Designing a minibinder against MazF

A binder for this site on the mRNA interferase MazF from Pseudobutyrivibrio faces a mixed surface. A helix presents aromatic, polar and acidic side chains, and the neighbouring loops add proline, methionine and more acid. The chemical problem is to shield the greasy parts from water without leaving polar groups buried and unpaired. All structures and outcomes here are computed, and none has been tested by experiment.

The target: MKEFYQGDIIKINGFGNVFLIVSKNAFIKERKMFHVSPIVNTDLINPMNIPINGVEGTEGTVICEEIKLIDPVARVCNKVDRINYWSIINISDAIQGMFEYD

The 93-residue starting binder: MKKFLRKGGSFFLNLYVYRALKQAERFAEKFPEYLKNGLFKSEEEEKAFKEALEKIKELATKIEESEDVKEAKRLSIELISIANEQAKKFGFQ

Predicted structure:
Amino acid sequence: MKEFYQGDIIKINGFGNVFLIVSKNAFIKERKMFHVSPIVNTDLINPMNIPINGVEGTEGTVICEEIKLIDPVARVCNKVDRINYWSIINISDAIQGMFEYD
Amino acid sequence: MKKFLRKGGSFFLNLYVYRALKQAERFAEKFPEYLKNGLFKSEEEEKAFKEALEKIKELATKIEESEDVKEAKRLSIELISIANEQAKKFGFQ
């Protein structure tokens, strides 16, 4: 059985780009699903588009405002890389800030 | 007192500030954690961490005191960049 964790970079069958798993591990363990944001090549500069590097050499920009719930039973998902802890923090901060109370 | 950071700034400005100030708080929490748990590998590493923390705190103060939208954005981006480089250097994982 494949195990998926926050910070994994995955390929999802049917998509041309890779994705970052952004939801926390406790959620993934409980619900057996996870949230992803796409990793794309872009020159856009804003606080929700965050450049990252994967441990295995992935380069790209995480589009934090695009969040999709994925069921890995319904979609074929494969790990291809992962990002470091501090990069996840930057992405989590952006997502949290987007959902702060007014 | 920090009105433009809460009401007068754009969403993008406020998100940069939010991210910057959270990084500053997080970095400041790491220093005593590292001291308490003996995680610095040398006195030189501890000194470098403390110097980075002081720079980050200075930037955070300037961000909170700034009344200039462009200045607050610039300082926030700078703080985030410094925090990321220092976190990578110190291996916060």
């Amino acid at each position: 059985m494949k195990e998926f964790y926050q910070g994994d970079i995955i390929k999802i069958n049917g998509f041309g780009n890779v994705f970052l798993i952004v939801s926390k591990n406790a959620f993934i363990k409980e619900r057996k699903m996870f949230h992803v944001s796409p990793i794309v090549n872009t020159d856009l500069i804003n606080p929700m588009n965050i450049p990252i590097n994967g441990v295995e050499g992935t380069e790209g920009t995480v589009i934090c405002e695009e969040i999709k719930l994925i069921d890995p039973v319904a979609r074929v998902c494969n790990k291809v890389d992962r990002i470091n802890y501090w990069s996840i923090i930057n992405i989590s901060d952006a997502i949290q800030g987007m959902f702060e109370y007014d | 007192m920090k009105k433009f950071l809460r009401k007068g700034g754009s969403f993008f400005l406020n998100l940069y500030v939010y991210r910057a100030l959270k990084q500053a708080e997080r970095f400041a929490e790491k220093f005593p954690e590292y001291l308490k748990n003996g995680l610095f590998k040398s006195e030189e590493e501890e000194k470098a961490f403390k110097e980075a923390l002081e720079k980050i705190k200075e930037l955070a103060t300037k961000i909170e005191e700034s009344e200039d939208v462009k200045e607050a954005k610039r300082l926030s981006i700078e703080l985030i960049s410094i925090a990321n480089e220092q976190a990578k250097k110190f291996g916060f994982q």

The binder's first helix lies along target helix residues 85–98 and reaches the loop at 46–48, while its third helix and tail sit near target W86. Each round applies one or more swaps to the parent, the best design so far. Swaps always name binder residues.

Round 1. Y16V is predicted to be strongly deleterious. In the first helix, the tyrosine rests against target N46 and P47, whereas valine reaches only P47. A broad ring probably covers this loop in a way that a short, branched side chain cannot. The starting design remains the parent.

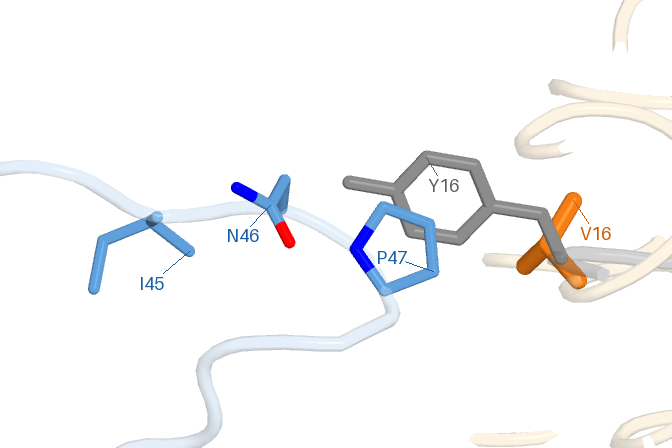
Y16V beside target I45, N46 and P47, with the old side chain in gray, the new one in orange and target residues in blue. These views use one predicted model apiece and draw its polar contacts as dashes; the discussion ignores those that don't recur across predictions.

Round 2. F11K+Y16V+A87I is predicted to bind much worse and is discarded. Lysine gives up the phenylalanine's contact with target M48 and M98, and valine again misses target N46. In the third helix, isoleucine adds target S87 and N90 to alanine's contact with W86, and the binder shifts. Y16V is costly on its own, so we learn little about its companions.

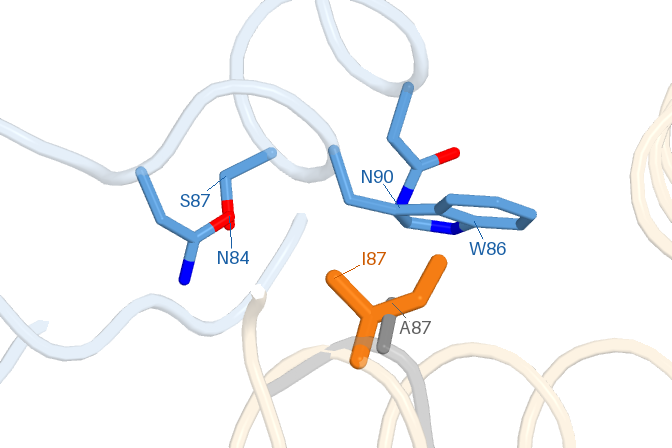
A87I near target N84, W86, S87 and N90, with the old binder laid onto the new pose.

Round 3. For R26Q, the prediction is much worse binding, and the parent stays. Glutamine still lies against target W86 and I89 but loses arginine's salt bridge to target D93. Binder K22 also loses its bonds to target D93 and Q96. The likely lesson is that position 26 needs a polar link to the aspartate as well as packing.

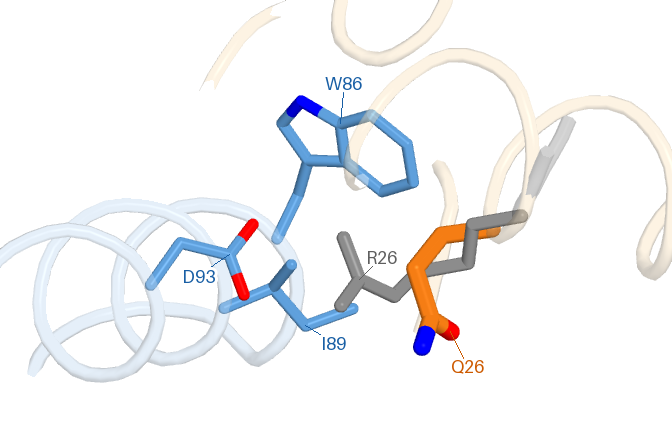
R26Q with target W86, I89 and D93.

Round 4. L15E is predicted to be neutral and is not kept. Glutamate touches the same target residues as leucine (P47, M48, A94 and G97), although binder K22 again loses its polar bonds. An acid is a surprising fit for a nonpolar patch. Perhaps its methylene groups supply the packing while its charged tip stays in water.

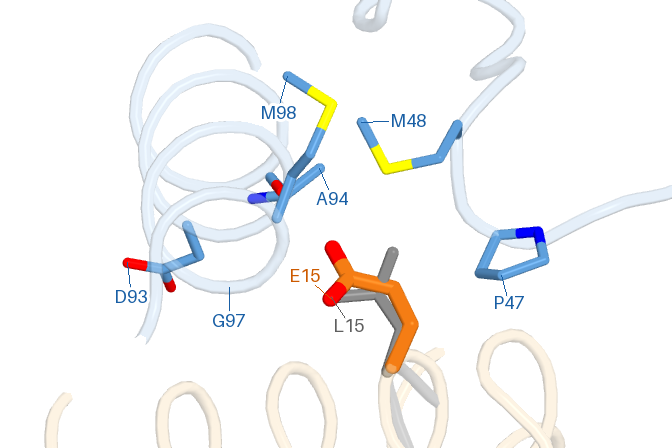
L15E among target P47, M48, D93, A94, G97 and M98.

Round 5. R6K+Y16W+R26H is predicted to bind better and becomes the parent. Loop position 6 has no lasting target contact either way. Tryptophan keeps target N46 and P47 and extends to I45. Histidine stays against target W86 and I89, replacing the salt bridge to D93 with a hydrogen bond. No swap can be credited alone, but K22 loses its polar bonds here too, so that loss is an unlikely explanation for round 3.

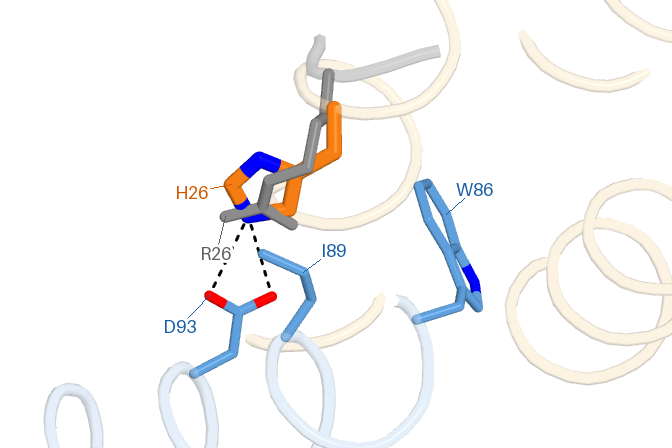
R26H with target W86, I89 and D93.

Round 6. F12D is predicted to be beneficial and is carried forward. Phenylalanine in the first helix lies against target N46, P47 and M48, while aspartate touches only P47. The contacts do not explain why less coverage should help. One possibility is general helix chemistry, since a negative charge near a helix's N-terminal end can stabilize it.

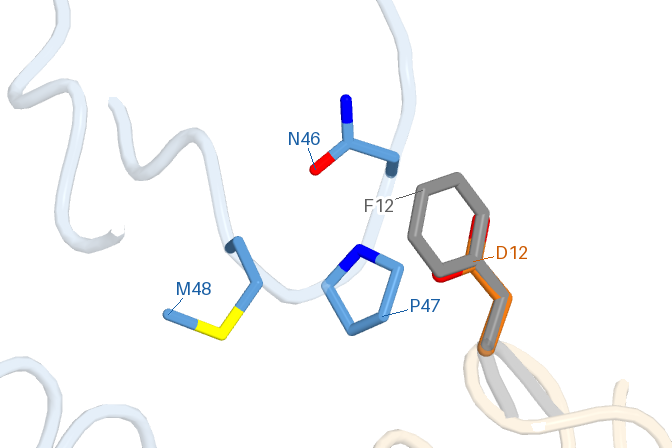
F12D beside target N46, P47 and M48.

Round 7. With K62Q, predicted binding is essentially unchanged, and so is the parent. The position lies in the second helix, where neither side chain has sustained contact with MazF. Removing a charge away from the interface appears to matter little.

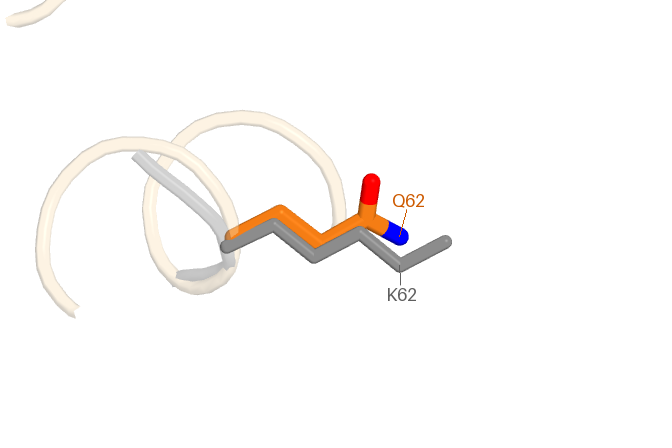
K62Q, with no target residue near enough to be drawn.

Round 8. F11W+K30V+A83K is predicted to be highly deleterious and is dropped. Despite its size, tryptophan only grazes the target's 46–48 loop and loses phenylalanine's packing against M48 and M98. Position 30 trades target Y85 for W86. The new K83 hydrogen-bonds to target N90, but binder R19 loses its own bond there, and binder Q23 leaves target W86. Either disturbed patch could account for the result.

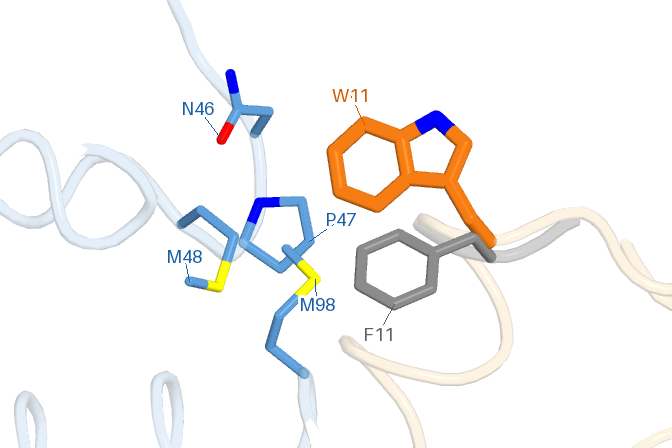
F11W near target N46, P47, M48 and M98.

Round 9. Much worse binding is predicted for L15I+Y18L+K22Y, so the parent stands. All three swaps sit along the first helix. Isoleucine keeps target G97 but loses P47 and M48. Leucine abandons the tyrosine's contacts with target D93, Q96 and G97, and the new Y22 fails to hold target D93. The pose shifts, plausibly because so much of the helix's contact face changes at once.

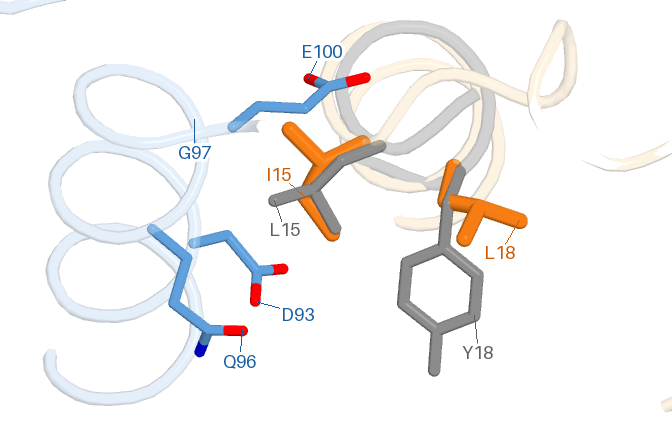
L15I and Y18L near target D93, Q96, G97 and E100, with the old binder laid onto the new pose.

Round 10. F4V+Q23S+K57Q is predicted to be beneficial and gives a new parent. Positions 4 and 57 make no stable target contact before or after. Serine only brushes target W86, N90 and D93, to which glutamine donates or from which it accepts hydrogen bonds, and binder R19 loses its bond to N90. Meanwhile, binder K3 settles against target E100 and hydrogen-bonds to the backbone of Y101, and binder N84 packs against target W86. These gains may outweigh the losses, though the responsible swap is unknown.

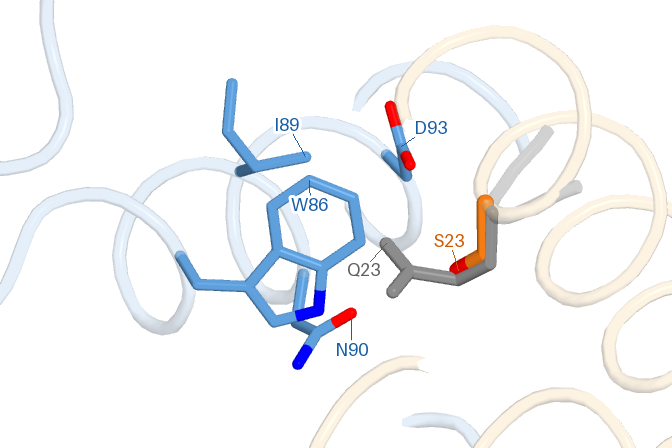
Q23S with target W86, I89, N90 and D93.

Round 11. Y18D is predicted to bind worse and is not adopted. The tyrosine spans target D93, Q96, G97 and E100. Aspartate gives up that coverage and places a negative charge near E100, while binder K3 loses its hold on the target's tail. Lost packing and charge repulsion probably both contribute.

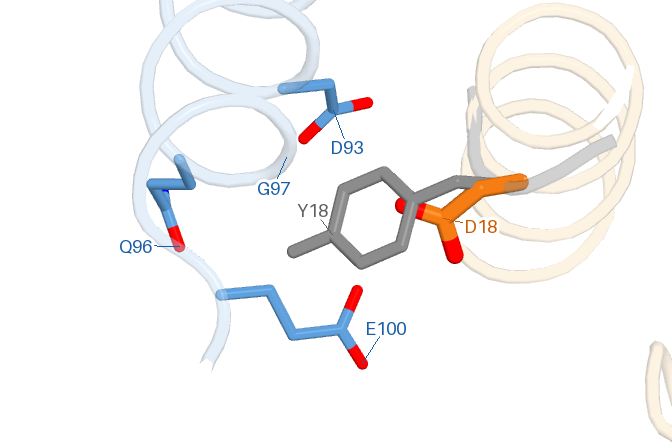
Y18D facing target D93, Q96, G97 and E100.

Round 12. The combination D12Q+K22V+A87F is predicted to be strongly deleterious, leaving the parent in place. The new residues keep their predecessors' target partners: P47, D93 and W86, respectively. Binder F27 loses contact with target W86, but the contacts otherwise explain little. Removing lysine's positive charge beside target D93 may hurt, as may a bulky ring at 87.

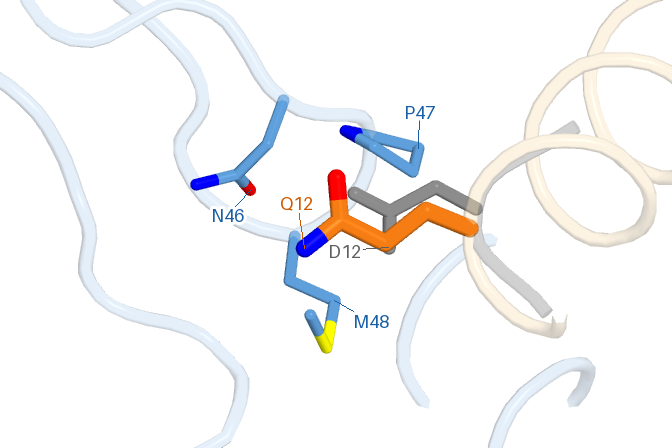
D12Q beside target N46, P47 and M48.

Round 13. F92E is predicted to be deleterious and is set aside. In the binder's tail, phenylalanine nestles against target Y85 and W86. Glutamate makes no lasting contact, and binder N84 also stops packing against W86. A charged side chain is presumably better off in water than against these rings.

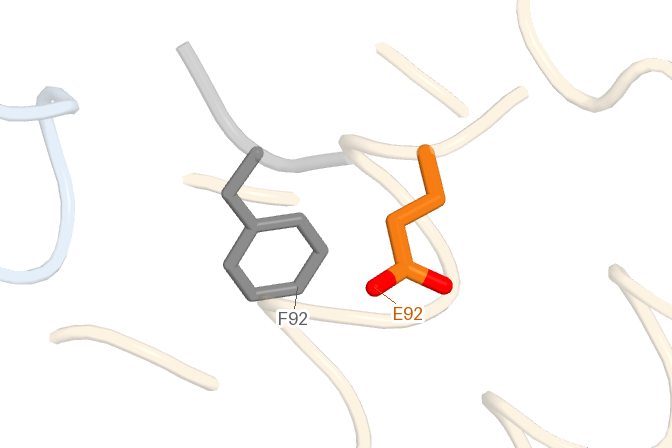
F92E, with the old binder laid onto the new pose and no target residue near enough to be drawn.

Round 14. D12N+A83L+F92Y is predicted to bind worse, and the parent is retained. Asparagine still touches target P47, and leucine, like alanine, only skims target W86. Tyrosine keeps W86 but loses target Y85. Binder K22 gains a hydrogen bond to target Q96, while binder N84 loses its packing against W86. The cost could lie in this aromatic patch or in the missing charge at 12.

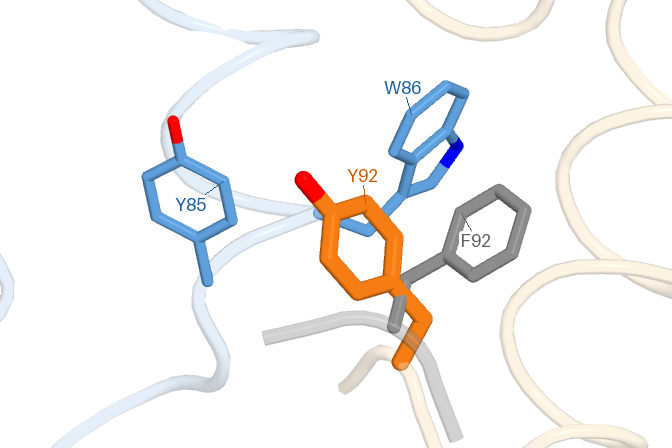
F92Y with target Y85 and W86.

Round 15. A large loss of binding is predicted for F27Y+A83L+Q93L, which is discarded. Tyrosine at 27 loses phenylalanine's contact with target W86, which L83 now packs against, and the terminal leucine makes only glancing contact. Binder N84 and F92 lose packing against target W86 and Y85, respectively, and binder K3 leaves target E100. The new contact at 83 may come at the expense of a better arrangement.

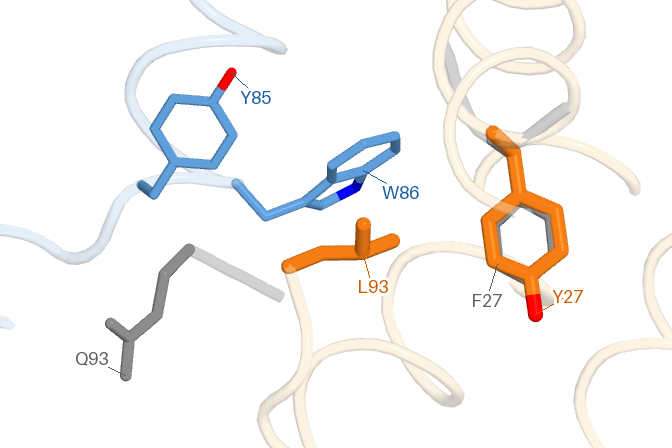
Q93L and F27Y near target Y85 and W86, with the old binder laid onto the new pose.

Round 16. L15M+L21F+V69L comes out neutral in the prediction and is not carried forward. Methionine preserves leucine's contacts with target P47, M48 and G97, and positions 21 and 69 remain off the interface. Binder K3 exchanges its earlier contacts for a salt bridge to target E100. Together with round 4, this suggests that position 15 accepts varied side chains that reach the same patch.

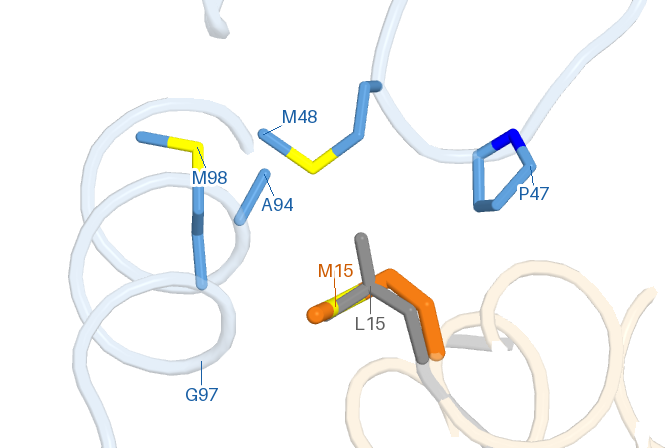
L15M among target P47, M48, A94, G97 and M98.

Round 17. F11L+A83I+F92Y is predicted to bind much worse and is dropped. Leucine fails to hold target M48 and M98. Isoleucine packs against target W86, and Y92 forms a backbone-to-backbone hydrogen bond with it but again loses target Y85. Binder K3 loses its contacts, and binder N84 its packing. Every replacement of F11 loses the methionines and accompanies a large predicted drop, though none is tested alone.

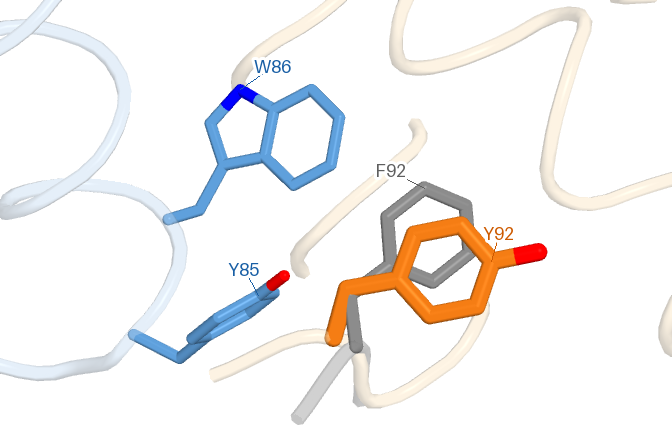
F92Y with target Y85 and W86.

The best design overall is the parent from round 10, carrying F4V+R6K+F12D+Y16W+Q23S+R26H+K57Q. It is predicted to bind much better than the start, and its modelled interface is confident.

Its sequence: MKKVLKKGGSFDLNLWVYRALKSAEHFAEKFPEYLKNGLFKSEEEEKAFKEALEKIQELATKIEESEDVKEAKRLSIELISIANEQAKKFGFQ

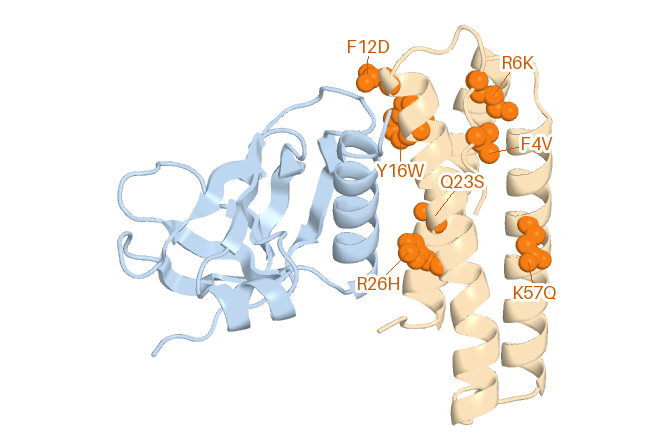
The final complex, with the target in pale blue, the binder in pale orange and side chains that differ from the start as orange spheres.

The predictions favor aromatic cover at both ends of this site. At the target's loop, they favor a large ring at binder 16 over P47 and, on less direct evidence, phenylalanine at 11 against M48 and M98. Position 12 does better with aspartate than phenylalanine, while 15 tolerates leucine, glutamate or methionine. At the other end, binder F27 and F92 cover target W86, with F92 also reaching Y85 and binder N84 hydrogen-bonding to W86 and N90.

Between these patches, the predictions favor tyrosine at binder 18 along target Q96, G97 and E100, and histidine or arginine at 26 to pack against W86 and I89 while bonding to D93. Binder R19 bonds to the backbone of target P47, but its importance is untested. The changes to avoid are a small side chain at 16, glutamine at 26, and an acid at 18 or 92. Extra bulk at 83 or 87 also warrants caution, since it appears only in combinations predicted to bind worse.